Side-chain swaps in an antibody Fv against a Thermoprotei exosome protein

The target is an exosome protein from Thermoprotei: MVKVMSLNFSASCHATEDVEKVKRAMLNLIPEDLRKKVSFDEQILKGHYGNPIIRLSFNLKGEDAEKTLRHIAKNIDEISKRLLNASLNLRLELPKLYLRFSKQEAYLGKIVLEDSDDIVKVVVSFSTKKTEALIKYLEKIGLI

The starting Fv, numbered sequentially along each chain: VH: EVQLVESGGGLVQPGGSLRLSCAASGFTFSSSGMSWVRQAPGKGLEWVSVIGDDGDTYYADSVKGRFTISRHNSKNTLYLQMNSLRAEDTAVYYCARGKTNLGVWGQGTTVTVSS VL: DIVMTQSPSFLSASVGDRVTITCRASQGILNFLAWYQQKPGKAPKLLIYAANMLQSGVPSRFSGSGSGTEFTLTISSLQPEDFATYYCQQTFDQENPTFGQGTKLEIK

Computed backbone of the complex, before any changes:
Amino acid sequence: MVKVMSLNFSASCHATEDVEKVKRAMLNLIPEDLRKKVSFDEQILKGHYGNPIIRLSFNLKGEDAEKTLRHIAKNIDEISKRLLNASLNLRLELPKLYLRFSKQEAYLGKIVLEDSDDIVKVVVSFSTKKTEALIKYLEKIGLI
Amino acid sequence: EVQLVESGGGLVQPGGSLRLSCAASGFTFSSSGMSWVRQAPGKGLEWVSVIGDDGDTYYADSVKGRFTISRHNSKNTLYLQMNSLRAEDTAVYYCARGKTNLGVWGQGTTVTVSS
Amino acid sequence: DIVMTQSPSFLSASVGDRVTITCRASQGILNFLAWYQQKPGKAPKLLIYAANMLQSGVPSRFSGSGSGTEFTLTISSLQPEDFATYYCQQTFDQENPTFGQGTKLEIK
């Protein structure tokens, strides 16, 4: 039986961006009733030219992780779902699945896959390292 | 520019040991899996070992128990420790970025196991 | 182990020809298949991943198809630089990502 162990969310907030808008984009990817429970970790980094970058992250575990992955599966854009299915072998490094969502679309409440530098990264950790079992699970919950 | 450079190949007698290195640059080494692939003279490609970014290691049956893959992330370096070498280990050894879909390869280092 | 079997092992063709190389997996591997080109004395180059996706910089005359257990690499119009050995690799079992035995493509 495949279990979802955790989801780790992260995004960069550049010096010209509003931190609260980036946090909202990240929270829009999770079920509404979990949003007030989230505690952000904030790390200040220096970019290439010394400009400040804030790395925002939070982690969901156990039941909250499972619920959130099912929420994403239910609400993911249909084109994104087809893209994920077609590119799954690029996003799997078992037991992890690496997802990248548009930061802009997330702010607008849409769950859209995007492979750019301006994204919310979601790393899903599973209980299995078996490709076939994971794919069956992802099909079952409707993510692919 | 992404680059991989192997070193440490050479002539060694059967039963000997050799350590291969692969120096990486141009990408975030600590976030990438890495592979060793070998090719005996006149033969095809044979995967040898893979190491994940999580440090998990896997080996082909032909080398299991004799070879050890490892990585030093702060030095951007991948290693292959080869012990109890046999004539059939004679090959060009390549390092490659990734566990699968190997888009970047080194130019290889030659290991010859001969009396 | 997932055994990858290529056919033919050897192929002779002329510039301008259309050629097809086949790779068969011993079990279903979905679209988790890569194709590589290797010229004498050089490291392999990735051509195609995910069965049909061209790697950046690979000419459009190369294409891949198939899923499950049967896969093909097609070169629509051979160029002089395409004479090489071609390998498939299954990427389904990330703990044991085996290669096919290779197909050598030579000038006729």
């Amino acid at each position: 039986m495949v279990k979802v162990m955790s989801l780790n969310f992260s995004a960069s907030c550049h010096a010209t961006e509003d931190v609260e808008k980036v946090k909202r984009a990240m929270l829009n990817l999770i079920p509404e009733d979990l949003r007030k429970k989230v505690s952000f970790d904030e790390q200040i980094l220096k970019g290439h030219y010394g400009n400040p970058i804030i790395r925002l992250s939070f982690n969901l575990k156990g039941e909250d992780a499972e619920k959130t992955l099912r929420h994403i599966a239910k609400n993911i854009d249909e084109i994104s779902k087809r893209l994920l299915n077609a590119s799954l072998n690029l996003r799997l490094e078992l037991p992890k699945l690496y997802l990248r969502f548009s930061k802009q679309e997330a702010y607008l409440g849409k769950i859209v896959l995007e492979d750019s530098d301006d994204i919310v990264k979601v790393v899903v950790s599973f209980s299995t390292k078996k490709t076939e079992a994971l794919i069956k699970y992802l099909e079952k919950i409707g993510l692919i | 520019e992404v680059q991989l450079v192997e070193s440490g190949g050479g002539l060694v007698q059967p039963g000997g040991s050799l350590r291969l290195s692969c120096a990486a640059s141009g990408f975030t080494f600590s976030s990438s899996g890495m592979s060793w692939v070998r090719q005996a003279p006149g033969k095809g490609l044979e995967w040898v070992s893979v190491i994940g970014d999580d440090g998990d290691t896997y080996y082909a049956d032909s080398v299991k128990g004799r070879f050890t893959i490892s990585r030093h992330n702060s030095k951007n370096t991948l290693y292959l420790q080869m012990n109890s070498l046999r004539a059939e280990d004679t090959a060009v050894y390549y390092c490659a970025r990734g566990k699968t879909n190997l888009g970047v390869w080194g130019q290889g280092t030659t290991v010859t196991v001969s009396s | 182990d997932i055994v990858m079997t290529q056919s033919p092992s050897f192929l002779s063709a002329s510039v301008g020809d259309r050629v097809t190389i086949t790779c068969r997996a011993s079990q279903g591997i979905l679209n988790f298949l890569a194709w590589y080109q290797q010229k004498p004395g050089k490291a392999p180059k990735l051509l195609i991943y995910a069965a049909n996706m061209l790697q950046s910089g690979v000419p459009s005359r190369f294409s891949g198809s198939g899923s499950g257990t049967e896969f093909t690499l097609t070169i629509s119009s051979l160029q002089p630089e395409d004479f090489a050995t071609y390998y498939c690799q299954q990427t389904f079992d990330q703990e044991n990502p085996t290669f096919g035995q290779g197909t050598k493509l030579e000038i006729k």

All structures and binding effects here were predicted by computation, and none was measured.

The first mutant combined heavy-chain G52H + D56S with light-chain N31T. Gly52 had no steady contact, Asp56 formed a salt bridge with target Lys129, and Asn31 grazed target Ala86 and Asn89. Predicted binding was weaker, so the starting design remained the template. The mutant could not be placed with confidence; losing the salt bridge may have contributed.

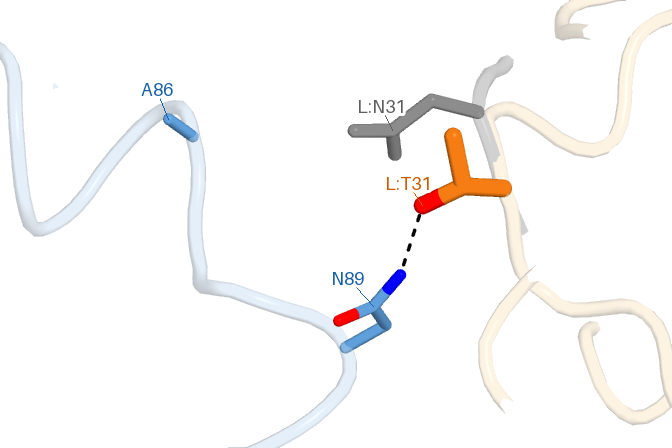
Light-chain N31T beside target Ala86 and Asn89, with the old side chain gray, the new one orange and target residues blue. Here and below, any dashes link polar atoms that lie close in one sampled model; the description keeps to bonds found in a majority of the models.

In heavy-chain S31L + D53R, Ser31 had been free of the target, while Asp53 lay near the like-charged target Glu93. Predicted affinity was about the same, and the template stayed. Leu31 remained unengaged. Arg53 paired with Glu93 and hydrogen-bonded to target Tyr98, but approached the positive target Lys121. Elsewhere, heavy-chain Asp54 gained a salt bridge to target Lys96 and Asp56 lost its own, so gains and losses perhaps cancelled.

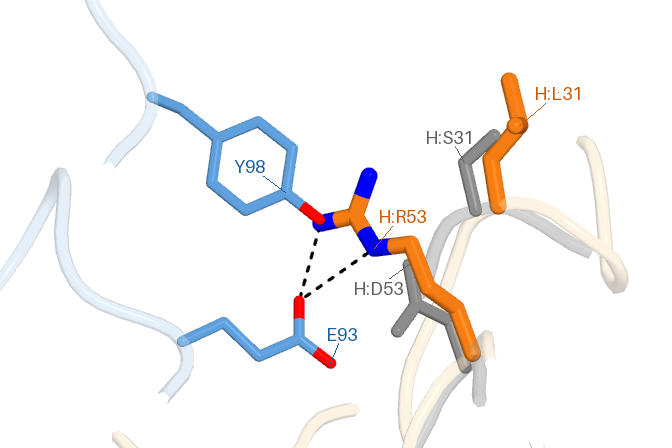
Heavy-chain D53R + S31L with target Glu93 and Tyr98.

Light-chain E95Q neutralized a CDR-L3 residue that formed a salt bridge with target Lys130. Predicted binding was stronger, and this became the template. Gln95 packed against target Lys129 instead. An exposed ion pair can repay little of the cost of shedding water, which may explain why the amide did better.

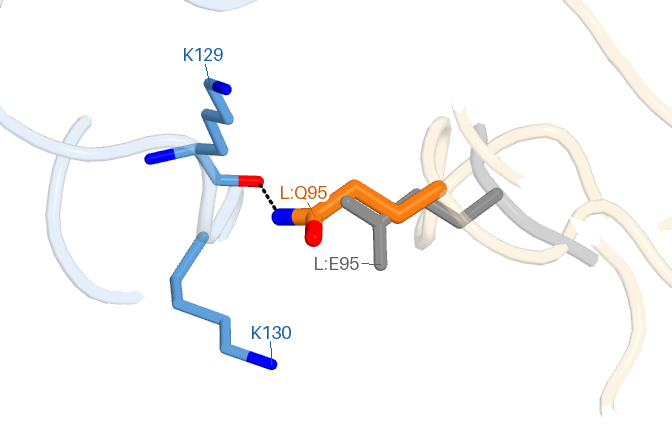
Light-chain E95Q with target Lys129 and Lys130.

Heavy-chain D53S came with light-chain T91N. Asp53 now only brushed target Lys96 and Tyr98, and Thr91 hydrogen-bonded to target Asn89. Predicted affinity increased, and both swaps were kept. Asn91 preserved the bond, while Ser53 lightly touched target Glu93. Removing an acid near Glu93 might have helped, though the contacts did not reveal which swap mattered.

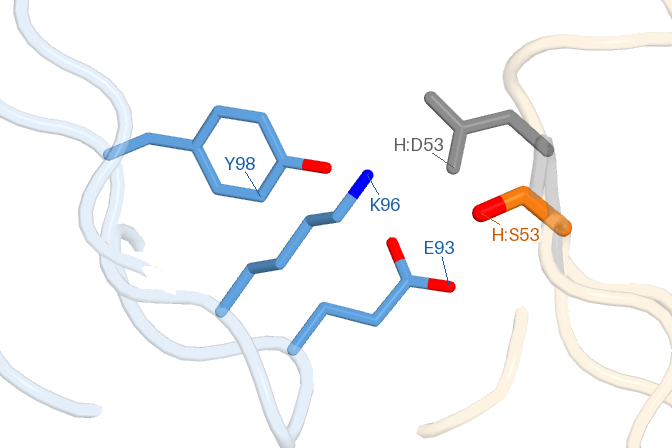
Heavy-chain D53S with target Glu93, Lys96 and Tyr98.

Heavy-chain S53E + light-chain N91D + F92V revisited those positions and changed Phe92, which packed on target Thr131 and Glu132 and bound Thr131 through its backbone. Predicted binding was far weaker, and the swaps were dropped. No reliable pose emerged. Added negative charge near an acidic patch and the loss of the ring were both plausible causes.

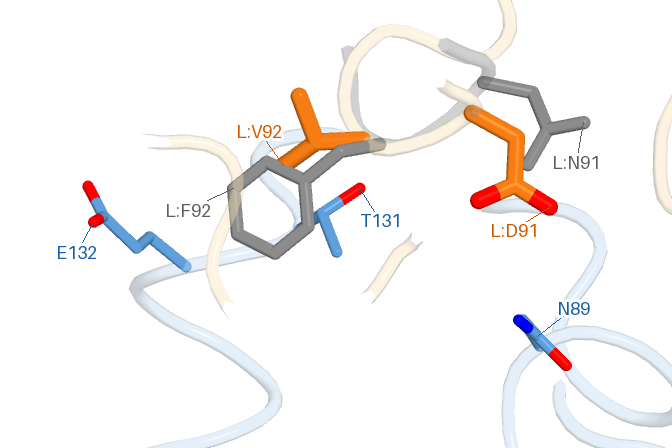
Light-chain F92V + N91D with target Asn89, Thr131 and Glu132.

Next came heavy-chain D56N + Y58R + light-chain Q94Y. Asp56 and Tyr58 both held target Lys129, and Gln94 hydrogen-bonded to the backbone of target Leu92 and Leu94. Predicted affinity decreased sharply, leaving the template in place. The pose was uncertain, but the swaps probably set a positive charge beside Lys129 while removing an amide suited to exposed backbone.

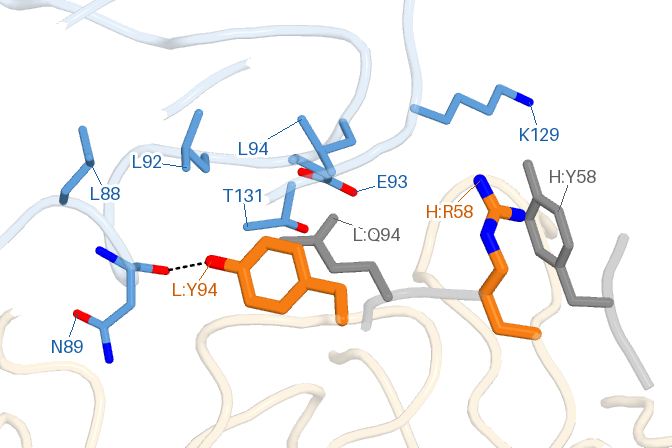
Light-chain Q94Y and heavy-chain Y58R with target Leu92, Leu94 and Lys129.

Light-chain L30R replaced a CDR-L1 leucine resting on target Ile135. The swap was expected to help binding and was carried forward. Arg30 still packed on Ile135, and added a hydrogen bond to target Asn85 and a salt bridge to target Glu139. Its long stem apparently did leucine's job while its charged tip reached polar neighbors.

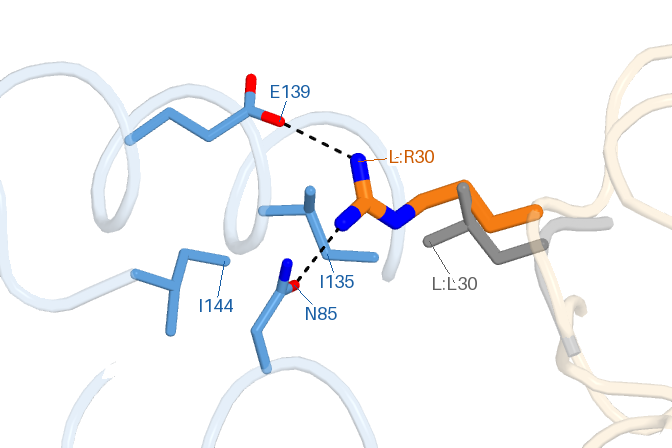
Light-chain L30R with target Asn85, Ile135 and Glu139.

Heavy-chain Y58D + N101R were joined by light-chain F32W. Tyr58 hydrogen-bonded to target Lys129, Asn101 skimmed target Asn89 and Leu90, and Phe32 lay on target Leu88, Asn89, Leu92, Thr131 and Ile135. Predicted binding strengthened, and all three entered the template. Asp58 formed a salt bridge with Lys129, Arg101 hardly touched Leu90, and Trp32 covered the same patch apart from Ile135. Heavy-chain Asp54 paired with target Lys96, while light-chain Arg30 let go of Ile135 and Glu139. Better charge matching or the broader ring could have been responsible.

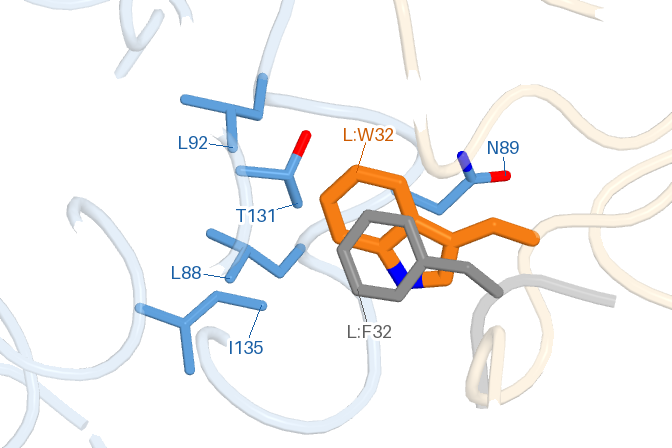
Light-chain F32W with target Leu88, Asn89, Leu92, Thr131 and Ile135.

Heavy-chain D54F + T100S + light-chain F92M altered the partner of target Lys96, a threonine just reaching target Leu92 and Glu93, and the ring on target Thr131, Glu132 and Ile135. The combination was expected to hurt binding badly and was discarded. Phe54 packed on Lys96 without a salt bridge, Ser100 lost contact, and Met92 kept the ring's contacts. Light-chain hydrogen bonds to target Asn85, Asn89 and Lys130 also vanished, so the cost may have extended beyond the missing ion pair.

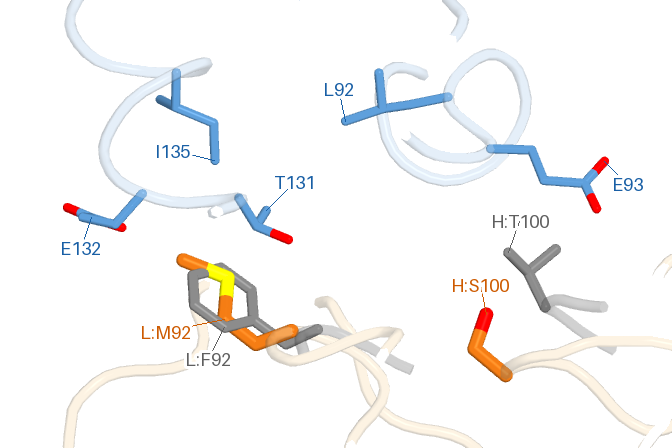
Light-chain F92M and heavy-chain T100S with target Leu92, Glu93, Thr131, Glu132 and Ile135.

Light-chain F92W enlarged that same ring on target Thr131, Glu132 and Ile135. Predicted affinity was essentially unchanged, and Phe92 stayed. Trp92 added a hydrogen bond to Glu132, and light-chain Arg30 traded target Asn85 for Ile135 and Glu139. The site seemed to accept either aromatic.

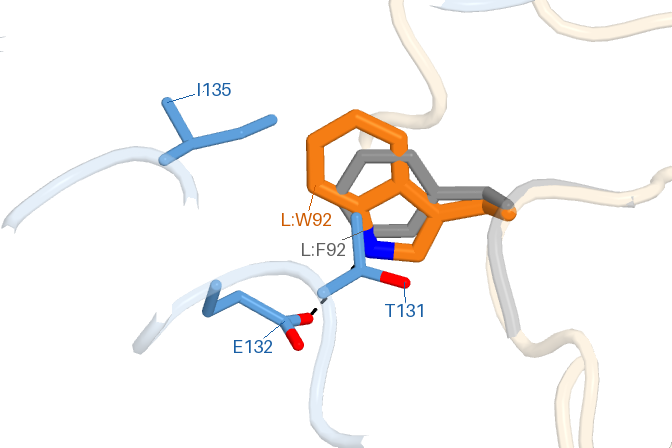
Light-chain F92W with target Thr131, Glu132 and Ile135.

Light-chain W32Y + D93Q + Q95T changed the tryptophan on the patch around target Leu88, an aspartate grazing target Thr131, and the glutamine against target Lys129 and Lys130. Predicted binding fell steeply, and none was retained. Without a trustworthy pose, I could only suspect the smaller ring or the shorter reach of Thr95.

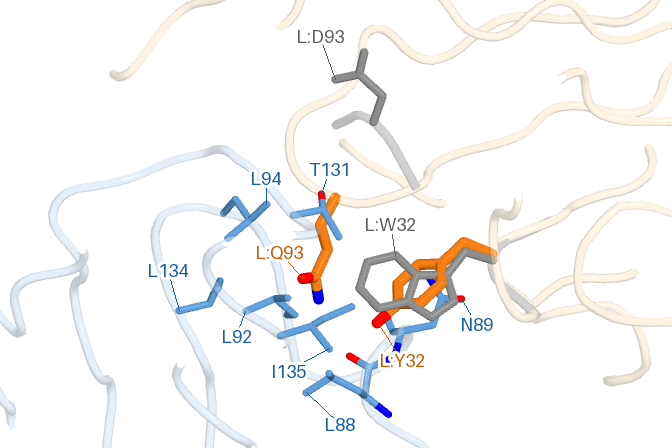
Light-chain W32Y + D93Q laid onto the template's pose, with target Leu88, Asn89, Leu92 and Thr131.

Light-chain N52S changed a CDR-L2 residue with no steady target contact. Predicted binding held level, and the template was unchanged. Ser52 made no contact either, which likely explained the indifference.

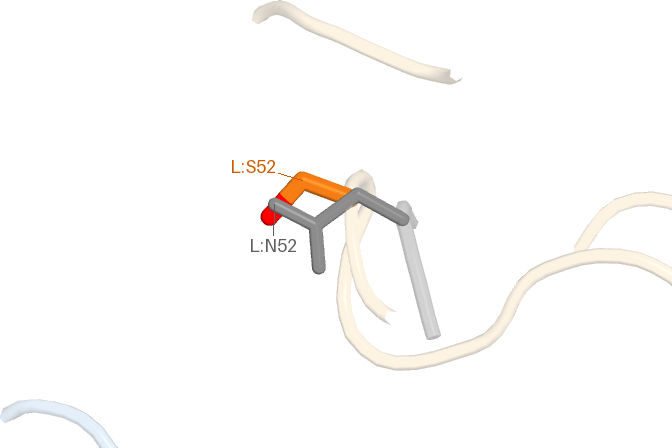
Light-chain N52S, with no target residue close enough to draw.

Heavy-chain S32Y was combined with light-chain F92W + P97L. Of the old residues, only Phe92 steadily touched the target, at Thr131, Glu132 and Ile135. Predicted affinity increased, making this the template. Trp92 kept those contacts and light-chain Arg30 again moved to Ile135 and target Glu139, while Tyr32 and Leu97 stayed off the target. Since F92W alone had been neutral, the contacts did not explain the gain; the other swaps may have influenced loop shape.

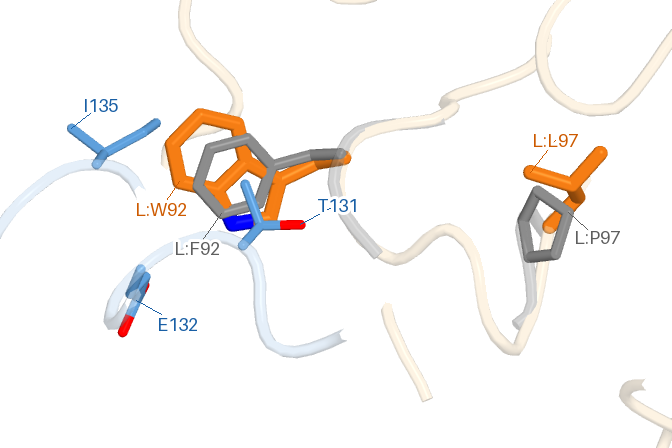
Light-chain F92W + P97L with target Thr131, Glu132 and Ile135.

Heavy-chain D54Q + light-chain Q27Y + W32H replaced the acid paired with target Lys96, a glutamine at the edge of target Glu132, and the ring spanning target Leu88, Asn89, Leu92, Thr131 and Ile135. Predicted binding was much weaker, and the template stood. Tyr27 hydrogen-bonded to Glu132, but Gln54 scarcely reached Lys96, His32 engaged only Asn89, and light-chain Arg30 lost target Glu139. New hydrogen bonds apparently could not replace the lost packing and salt bridges.

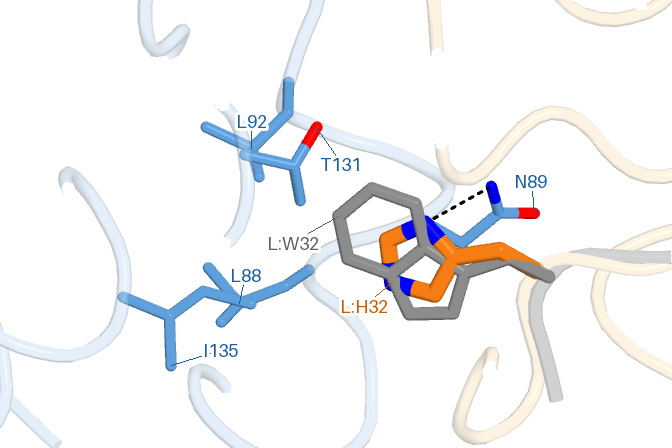
Light-chain W32H with target Leu88, Asn89, Leu92, Thr131 and Ile135.

Light-chain A50F put a ring where alanine had brushed target Asn89 and Leu90. Predicted affinity decreased, so Ala50 stayed. Phe50 packed on Asn89, perhaps crowding it or burying its polar amide.

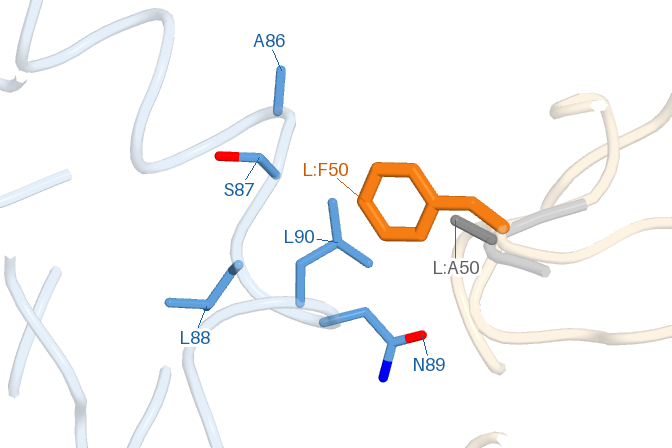
Light-chain A50F with target Leu88, Asn89 and Leu90.

The best design, predicted to bind far more strongly than the start and with a confidently modelled interface, carried heavy-chain S32Y + D53S + Y58D + N101R and light-chain L30R + F32W + T91N + F92W + E95Q + P97L: VH: EVQLVESGGGLVQPGGSLRLSCAASGFTFSSYGMSWVRQAPGKGLEWVSVIGSDGDTDYADSVKGRFTISRHNSKNTLYLQMNSLRAEDTAVYYCARGKTRLGVWGQGTTVTVSS VL: DIVMTQSPSFLSASVGDRVTITCRASQGIRNWLAWYQQKPGKAPKLLIYAANMLQSGVPSRFSGSGSGTEFTLTISSLQPEDFATYYCQQNWDQQNLTFGQGTKLEIK

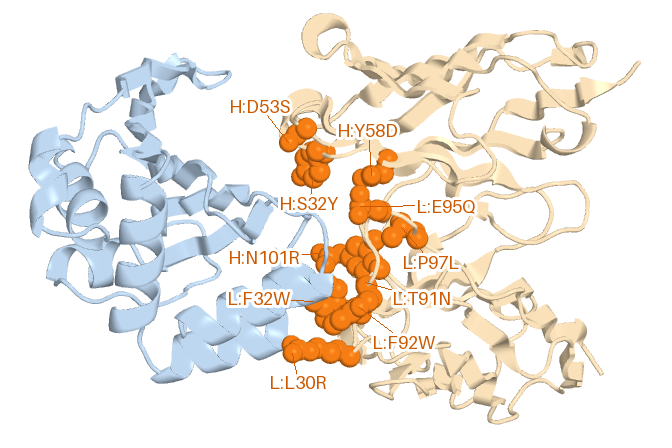
The final complex, with the target pale blue, the binder pale orange and changed side chains as orange spheres.

Against this target, the predictions favor broad aromatic rings at light-chain 32 and 92, covering target Leu88, Leu92, Thr131 and Ile135, with light-chain Tyr49 on target Leu90. Around that core they favor heavy-chain aspartates at 54, 56 and 58 for target Lys96 and Lys129, and light-chain Arg30 for target Ile135 and Glu139. Neutral amides suit light-chain 91, 94 and 95, facing target Asn89, the Leu92 and Leu94 backbone, and Lys129 and Lys130, respectively. They disfavor a bulky ring at light-chain 50. More tentatively, since these swaps came in groups, they argue against shrinking either central ring, removing the acids that hold the lysines, or placing an acid at heavy-chain 53 near target Glu93.